Biochemist: Which surface does this minibinder cover? The target is methylated-DNA--protein-cysteine methyltransferase from Kosmotoga.

Target sequence: MATELGVVTTEIGAILLHADYGMLSRIELVFDSKLAPKSLPPFTTQIQEYLEGCRKTFDFPLYLPYAGFKKKVLLYVKEIPFGRVVTYGEVAKAAGSPGAARAVGQIMKRNPLPIVIPCHRVVSARGIGGFSAGLEWKRFLLELEGVSFDAI

Starting binder: MTPAERFREAMRAVRETAPEDELFDAMLDVFELYVPNEESPEPLFTEEEEHAILTAYDDAPPDEDPDDAFFAAAEAILDSQ

Predicted structure:
Amino acid sequence: MATELGVVTTEIGAILLHADYGMLSRIELVFDSKLAPKSLPPFTTQIQEYLEGCRKTFDFPLYLPYAGFKKKVLLYVKEIPFGRVVTYGEVAKAAGSPGAARAVGQIMKRNPLPIVIPCHRVVSARGIGGFSAGLEWKRFLLELEGVSFDAI
Amino acid sequence: MTPAERFREAMRAVRETAPEDELFDAMLDVFELYVPNEESPEPLFTEEEEHAILTAYDDAPPDEDPDDAFFAAAEAILDSQ
Repeated sequence: MATELGVVTTEIGAILLHADYGMLSRIELVFDSKLAPKSLPPFTTQIQEYLEGCRKTFDFPLYLPYAGFKKKVLLYVKEIPFGRVVTYGEVAKAAGSPGAARAVGQIMKRNPLPIVIPCHRVVSARGIGGFSAGLEWKRFLLELEGVSFDAI
Repeated sequence: MTPAERFREAMRAVRETAPEDELFDAMLDVFELYVPNEESPEPLFTEEEEHAILTAYDDAPPDEDPDDAFFAAAEAILDSQ
């Protein structure tokens, strides 16, 4: 079976949703404004509802073939509520390795499912931190959720 | 090959082939196969050793590559077993 693609457009670019066998397997955040919307329910529907402020949680199946510390990190981050942020150190502690904030940062950099596993909600103690898709995407998502880091 | 030999070979292969900006994630994928969890068929490390190895990455001094520190910590633990 081939990977299926959904596309949700935003004011700063597009969200590409890749599904394998009915399970969301990868999300790409891109700045290309020329991509046309492409429906892939339930994934595109729920992402659009999130962008409109109507949805704060996602309930579709995810493909997460990970184990150990990486799995603990991804699962903890998945449960950070809309509009809340936590630090990399807090994630490390929750995942069982309180000294591993830098390792958490690297795991977040390679998060296959941004938004749905909300790595944008993981910040440094001193500011917004990094984001693999670029800080414009991180700020966009945080501002959507009512969180501002413009002073940092 | 023993599980330790498989781990060392897989880690060496990843370190030789993975792009620098993907190296830690690739090493972590190998490492996760050898730590205690319900999905690990061949654990080489205890939970305490897992924590120590992850912490070595974070604690790498400014003049040391954190990826090298991670791998060296894992190898040192295996050598001590």

Structural biologist: It covers two helical stretches and their adjoining loops, around the target's Ala67 to Lys70 and Ser97 to Arg110. Hydrophobic side chains lie there beside positively charged ones. All structures and binding outcomes here come from computation, not experiment. Each design is compared with the template, the best binder so far.

Biochemist: What does threonine 55 to leucine do, in the binder's third helix?

Structural biologist: By the model, this design is more likely to bind, and it becomes the template. Threonine only grazes the target's Gly99, whereas leucine rests against it, taking over that contact from the binder's Asp58. The longer side chain probably covers this loop better.

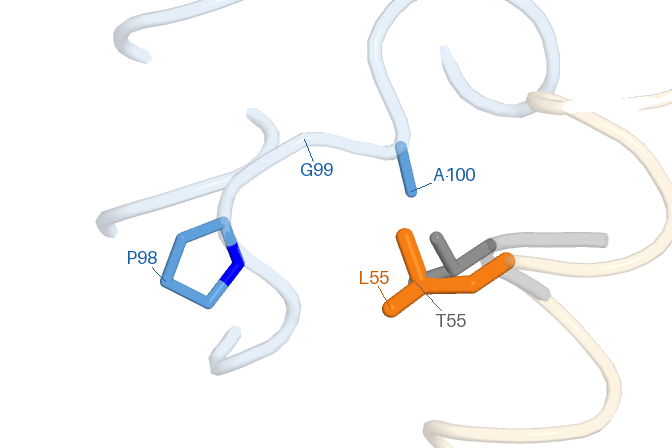
Threonine 55 to leucine, with the old side chain gray, the new one orange, and the target's Pro98, Gly99 and Ala100 blue. These views use one predicted model apiece and draw its polar contacts as dashes; the text goes by what most predictions agree on, which may be fewer bonds.

Biochemist: And tyrosine 57 to tryptophan, in the same helix?

Structural biologist: Binding is predicted to be less likely. Both rings meet the target's Arg102, Ala103 and Gln106, but the hydrogen bond from this residue's backbone to Arg102 disappears. The larger ring may shift the backbone.

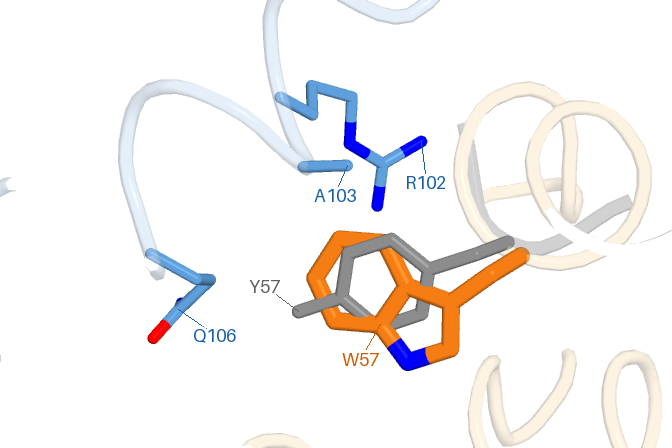
Tyrosine 57 to tryptophan, beside the target's Arg102, Ala103 and Gln106.

Biochemist: What about glutamate 50 to valine, also in that helix?

Structural biologist: The modelled chance of binding is about the same, so the template stays. A hydrogen bond to the target's Phe69 backbone goes, but the binder's Glu32 switches its own bond there from the target's Ala67, perhaps compensating.

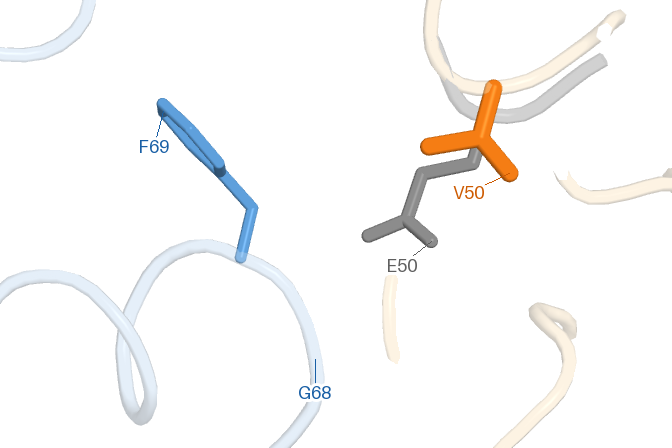
Glutamate 50 to valine, near the target's Gly68 and Phe69.

Biochemist: How does leucine 55 to serine fare?

Structural biologist: It is less likely to bind, by the model. Serine hardly reaches the target's Gly99, and the binder's Glu50 loses its hydrogen bond. Although the binder's Asp58 returns to Gly99, serine, like threonine, seems too short here.

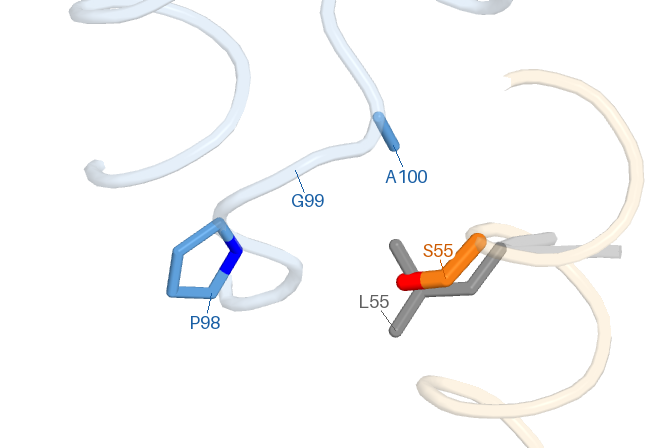
Leucine 55 to serine, with the target's Pro98, Gly99 and Ala100.

Biochemist: And aspartate 58 to glutamine, a turn further along?

Structural biologist: The model makes binding more likely, and this replacement joins Leu55 in the template. Glutamine keeps hydrogen bonds to the backbone of the target's Ala101 and Arg102, loses the one to Ala103, and lies against Gly99 instead of Ala100. Elsewhere, the binder's Pro66 gains contact with Arg102, and its Glu32 trades a bond to the target's Ala67 for one to Phe69. A longer, neutral side chain may seat the binder better.

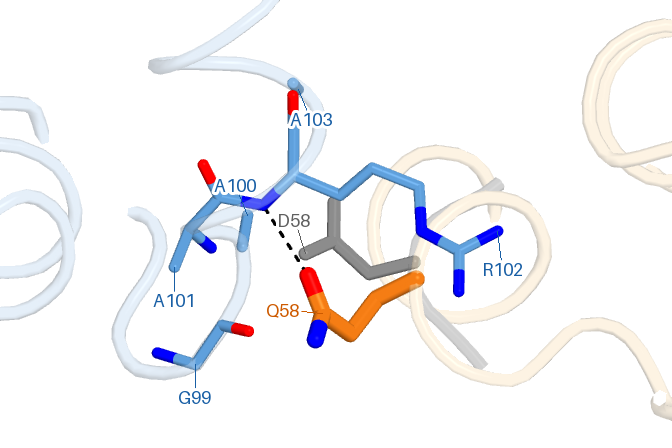
Aspartate 58 to glutamine, alongside the target's Gly99 through Ala103.

Biochemist: What happens with asparagine 37 to tryptophan, in a binder loop?

Structural biologist: That lowers the predicted likelihood of binding. Tryptophan leans on the target's Ala67, which asparagine only brushes, and the binder's Glu47 gains a salt bridge to the target's Lys72. However, the binder's Glu32 loses its contact with the target's Gly68 and its bond to Phe69, which may outweigh those gains.

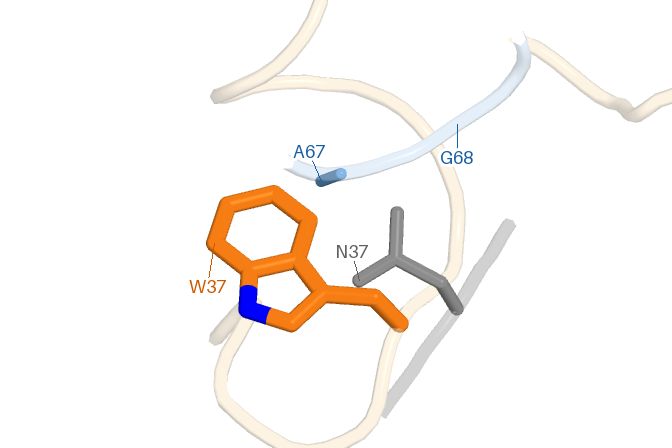
Asparagine 37 to tryptophan, by the target's Ala67 and Gly68.

Biochemist: And glutamate 22 to aspartate, in another loop?

Structural biologist: This design is about as likely to bind, by the model, so Glu22 stays. Aspartate gives up packing against the target's Arg110 but keeps the salt bridge, while the binder's Asp21 backbone gains a hydrogen bond to that arginine. Either acid appears to serve.

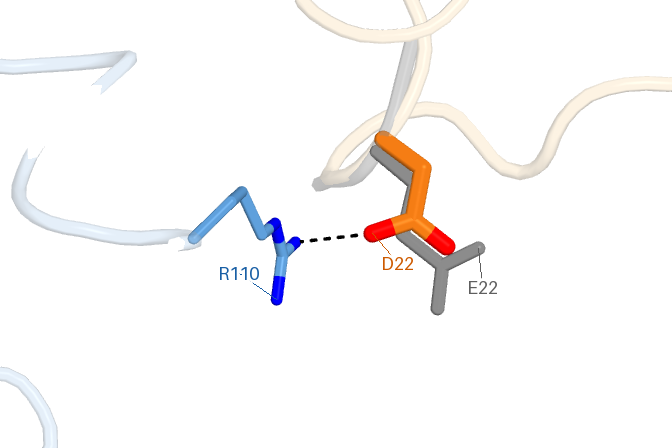
Glutamate 22 to aspartate, with the target's Arg110.

Biochemist: In the binder's second helix, what does leucine 28 to phenylalanine do?

Structural biologist: Binding becomes far less likely in the model. Leucine sits against the target's Lys70 and Ile107; phenylalanine keeps Lys70 but exchanges Ile107 for Phe69. The binder also loses Glu22's salt bridge and Glu32's bond to Phe69, suggesting that the ring pushes the interface out of register.

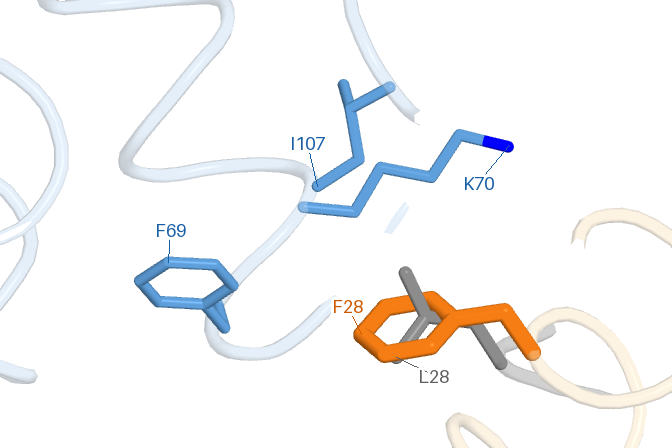
Leucine 28 to phenylalanine, among the target's Phe69, Lys70 and Ile107.

Biochemist: What about histidine 51 to serine, in the third helix?

Structural biologist: The prediction is a design much less likely to bind. Serine still hydrogen bonds to the target's Ser97 and adds a bond to the Gly96 backbone, but the ring's packing against Ser97 and Pro98 is gone. That packing apparently matters more than an extra bond.

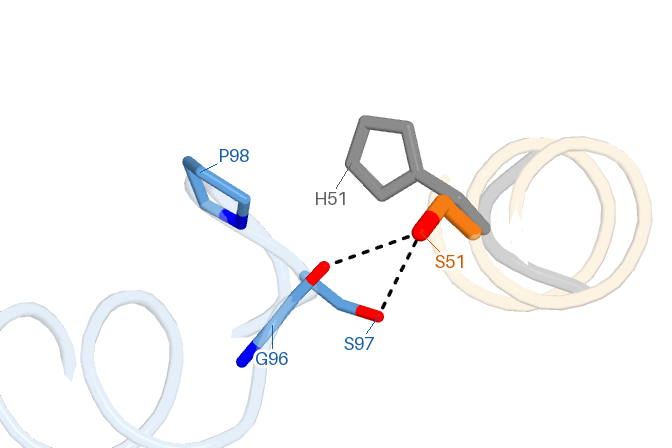
Histidine 51 to serine, beside the target's Gly96, Ser97 and Pro98.

Biochemist: And aspartate 25 to glutamate, in the second helix?

Structural biologist: By the model, it is less likely to bind. Glutamate retains the salt bridge to the target's Lys70 and the packing against Arg110, and even adds a bridge to Arg110. The contacts do not explain this result.

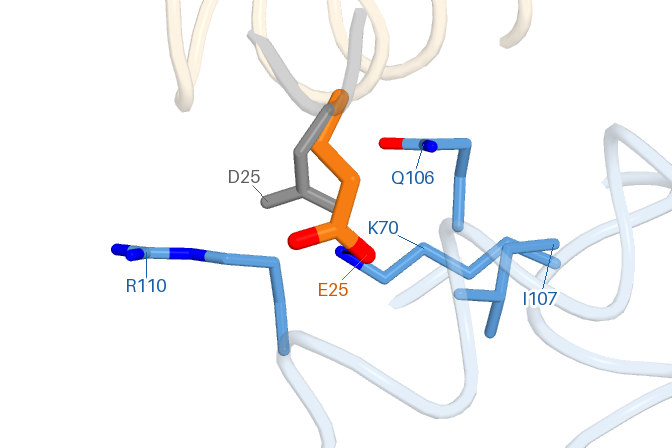
Aspartate 25 to glutamate, with the target's Lys70, Gln106, Ile107 and Arg110.

Biochemist: How about glutamate 32 to aspartate, further along that helix?

Structural biologist: Predicted binding is more likely, and Asp32 enters the template. It keeps the contacts with the target's Ala67, Gly68 and Phe69, and hydrogen bonds to the backbone of Lys70 as well as Phe69. Backbone amides at the start of a helix welcome a carboxylate, and the shorter acid probably fits them better. The binder's Asn37 also meets Gly68, and its Glu39 forms a salt bridge with the target's Lys71.

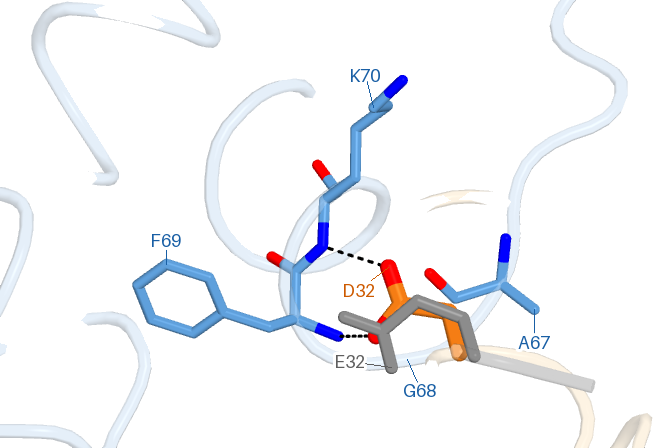
Glutamate 32 to aspartate, at the target's Ala67 through Lys70.

Biochemist: What follows from aspartate 29 to phenylalanine, a turn earlier?

Structural biologist: The computed likelihood of binding falls sharply. The salt bridge to the target's Lys70 vanishes, and the ring merely skims the target's Pro65. The binder's Asn37 loses its new contact too. A useful charge seems to be traded for almost no packing.

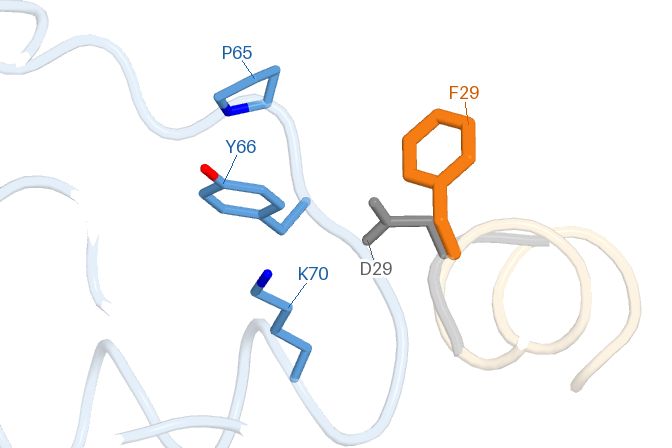
Aspartate 29 to phenylalanine, near the target's Pro65, Tyr66 and Lys70.

Biochemist: And proline 66 to aspartate, in the binder's fourth helix?

Structural biologist: The model finds this less likely to bind. Aspartate keeps proline's contact with the target's Arg102 and adds a salt bridge, but the binder's His51 loses its hydrogen bond to the target's Ser97. Proline's rigidity may help hold the arrangement.

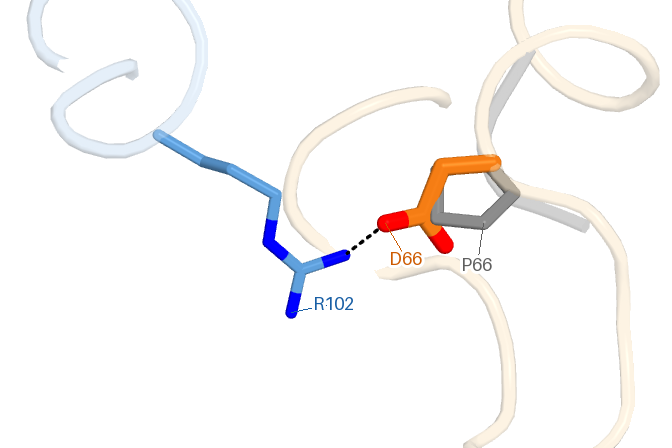
Proline 66 to aspartate, with the target's Arg102.

Biochemist: What about phenylalanine 24 to isoleucine, in the second helix?

Structural biologist: It is far less likely to bind, according to the model. Phenylalanine lies against the target's Ala103 and Gln106. With isoleucine, the binder cannot be placed reliably, so its contacts are unknown. The ring's broad face may be needed.

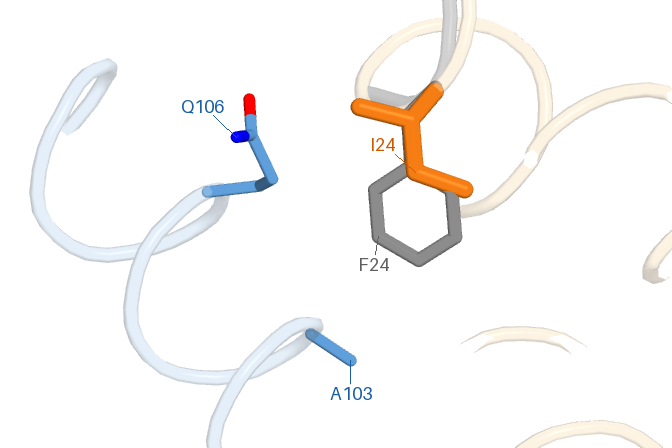
Phenylalanine 24 to isoleucine, by the target's Ala103 and Gln106.

Biochemist: And tyrosine 57 to arginine?

Structural biologist: Binding is predicted to be much less likely. No dependable complex emerges to compare with tyrosine's contacts at the target's Arg102, Ala103 and Gln106. Repulsion from Arg102 is plausible and, considering tryptophan too, so is a preference for tyrosine's shape.

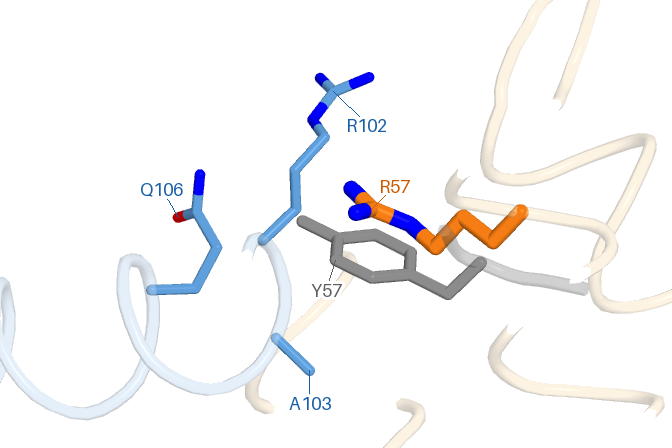
Tyrosine 57 to arginine, beside the target's Arg102, Ala103 and Gln106.

Biochemist: How does leucine 54 to alanine do, in the third helix?

Structural biologist: The modelled chance of binding drops steeply. Leucine nestles against the target's Phe69, while the alanine design has no trustworthy placement. A methyl group probably leaves a gap in the hydrophobic packing.

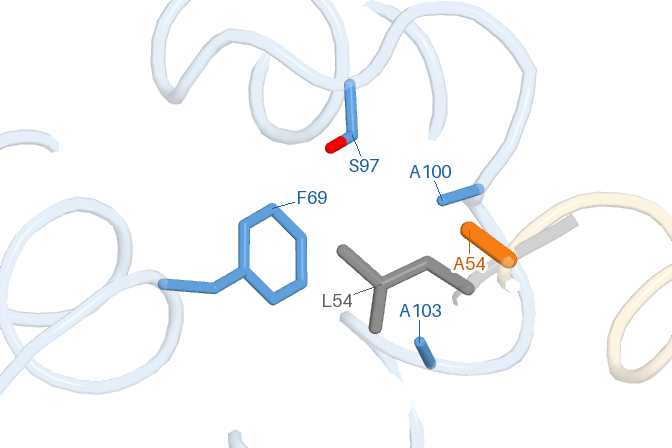
Leucine 54 to alanine, among the target's Phe69, Ser97, Ala100 and Ala103.

Biochemist: What about leucine 28 to aspartate?

Structural biologist: By the model, that design is far less likely to bind, and its position on the target is uncertain. Replacing leucine's contacts with the target's Lys70 and Ile107 would probably bury a charge. With the phenylalanine result, this suggests that both shape and hydrophobicity count.

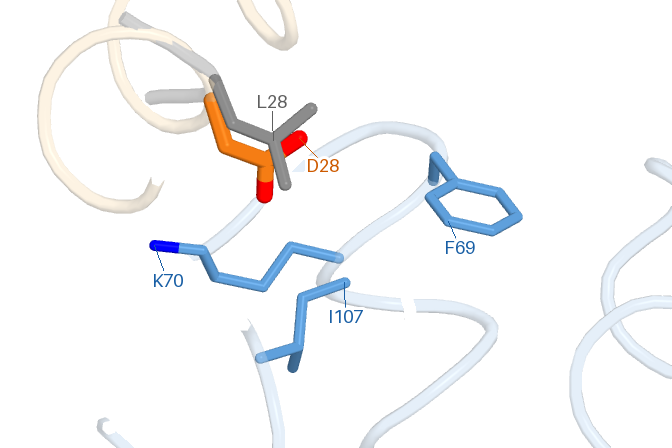
Leucine 28 to aspartate, laid onto the template's pose, with the target's Phe69, Lys70 and Ile107.

Biochemist: Which design is best overall?

Structural biologist: The one carrying threonine 55 to leucine, aspartate 58 to glutamine and glutamate 32 to aspartate. The model finds it far more likely to bind than the starting binder and is confident of its interface.

Its sequence: MTPAERFREAMRAVRETAPEDELFDAMLDVFDLYVPNEESPEPLFTEEEEHAILLAYQDAPPDEDPDDAFFAAAEAILDSQ

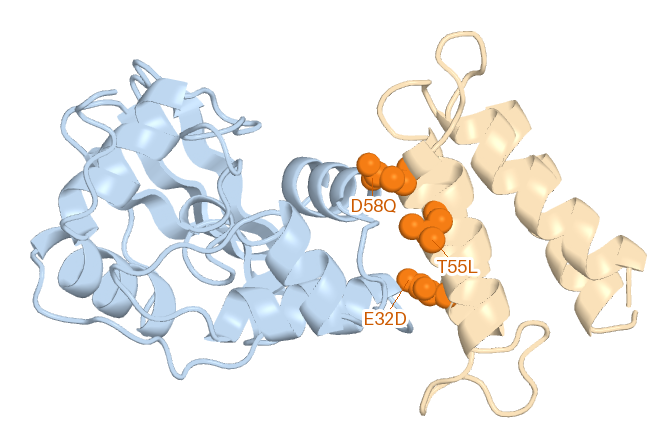
The final complex, with the target pale blue, the binder pale orange and the replaced side chains as orange spheres.

Biochemist: So what does this target want from a binder?

Structural biologist: The predictions favor a closely fitted core of binder residues Phe24, Leu28, Leu54 and Tyr57, with His51 and Leu55 covering the target's Ser97 to Gly99 loop. They favor a short acid at binder position 32 and a neutral amide at 58, each bonding to backbone where a target helix begins. Around these, they favor keeping the binder's Pro66, its Asp25 and Asp29 facing the target's Lys70, and either acid at 22 facing the target's Arg110. They disfavor shrinking, enlarging or charging the core, putting tryptophan at binder position 37, and adding salt bridges on the assumption that more must be better.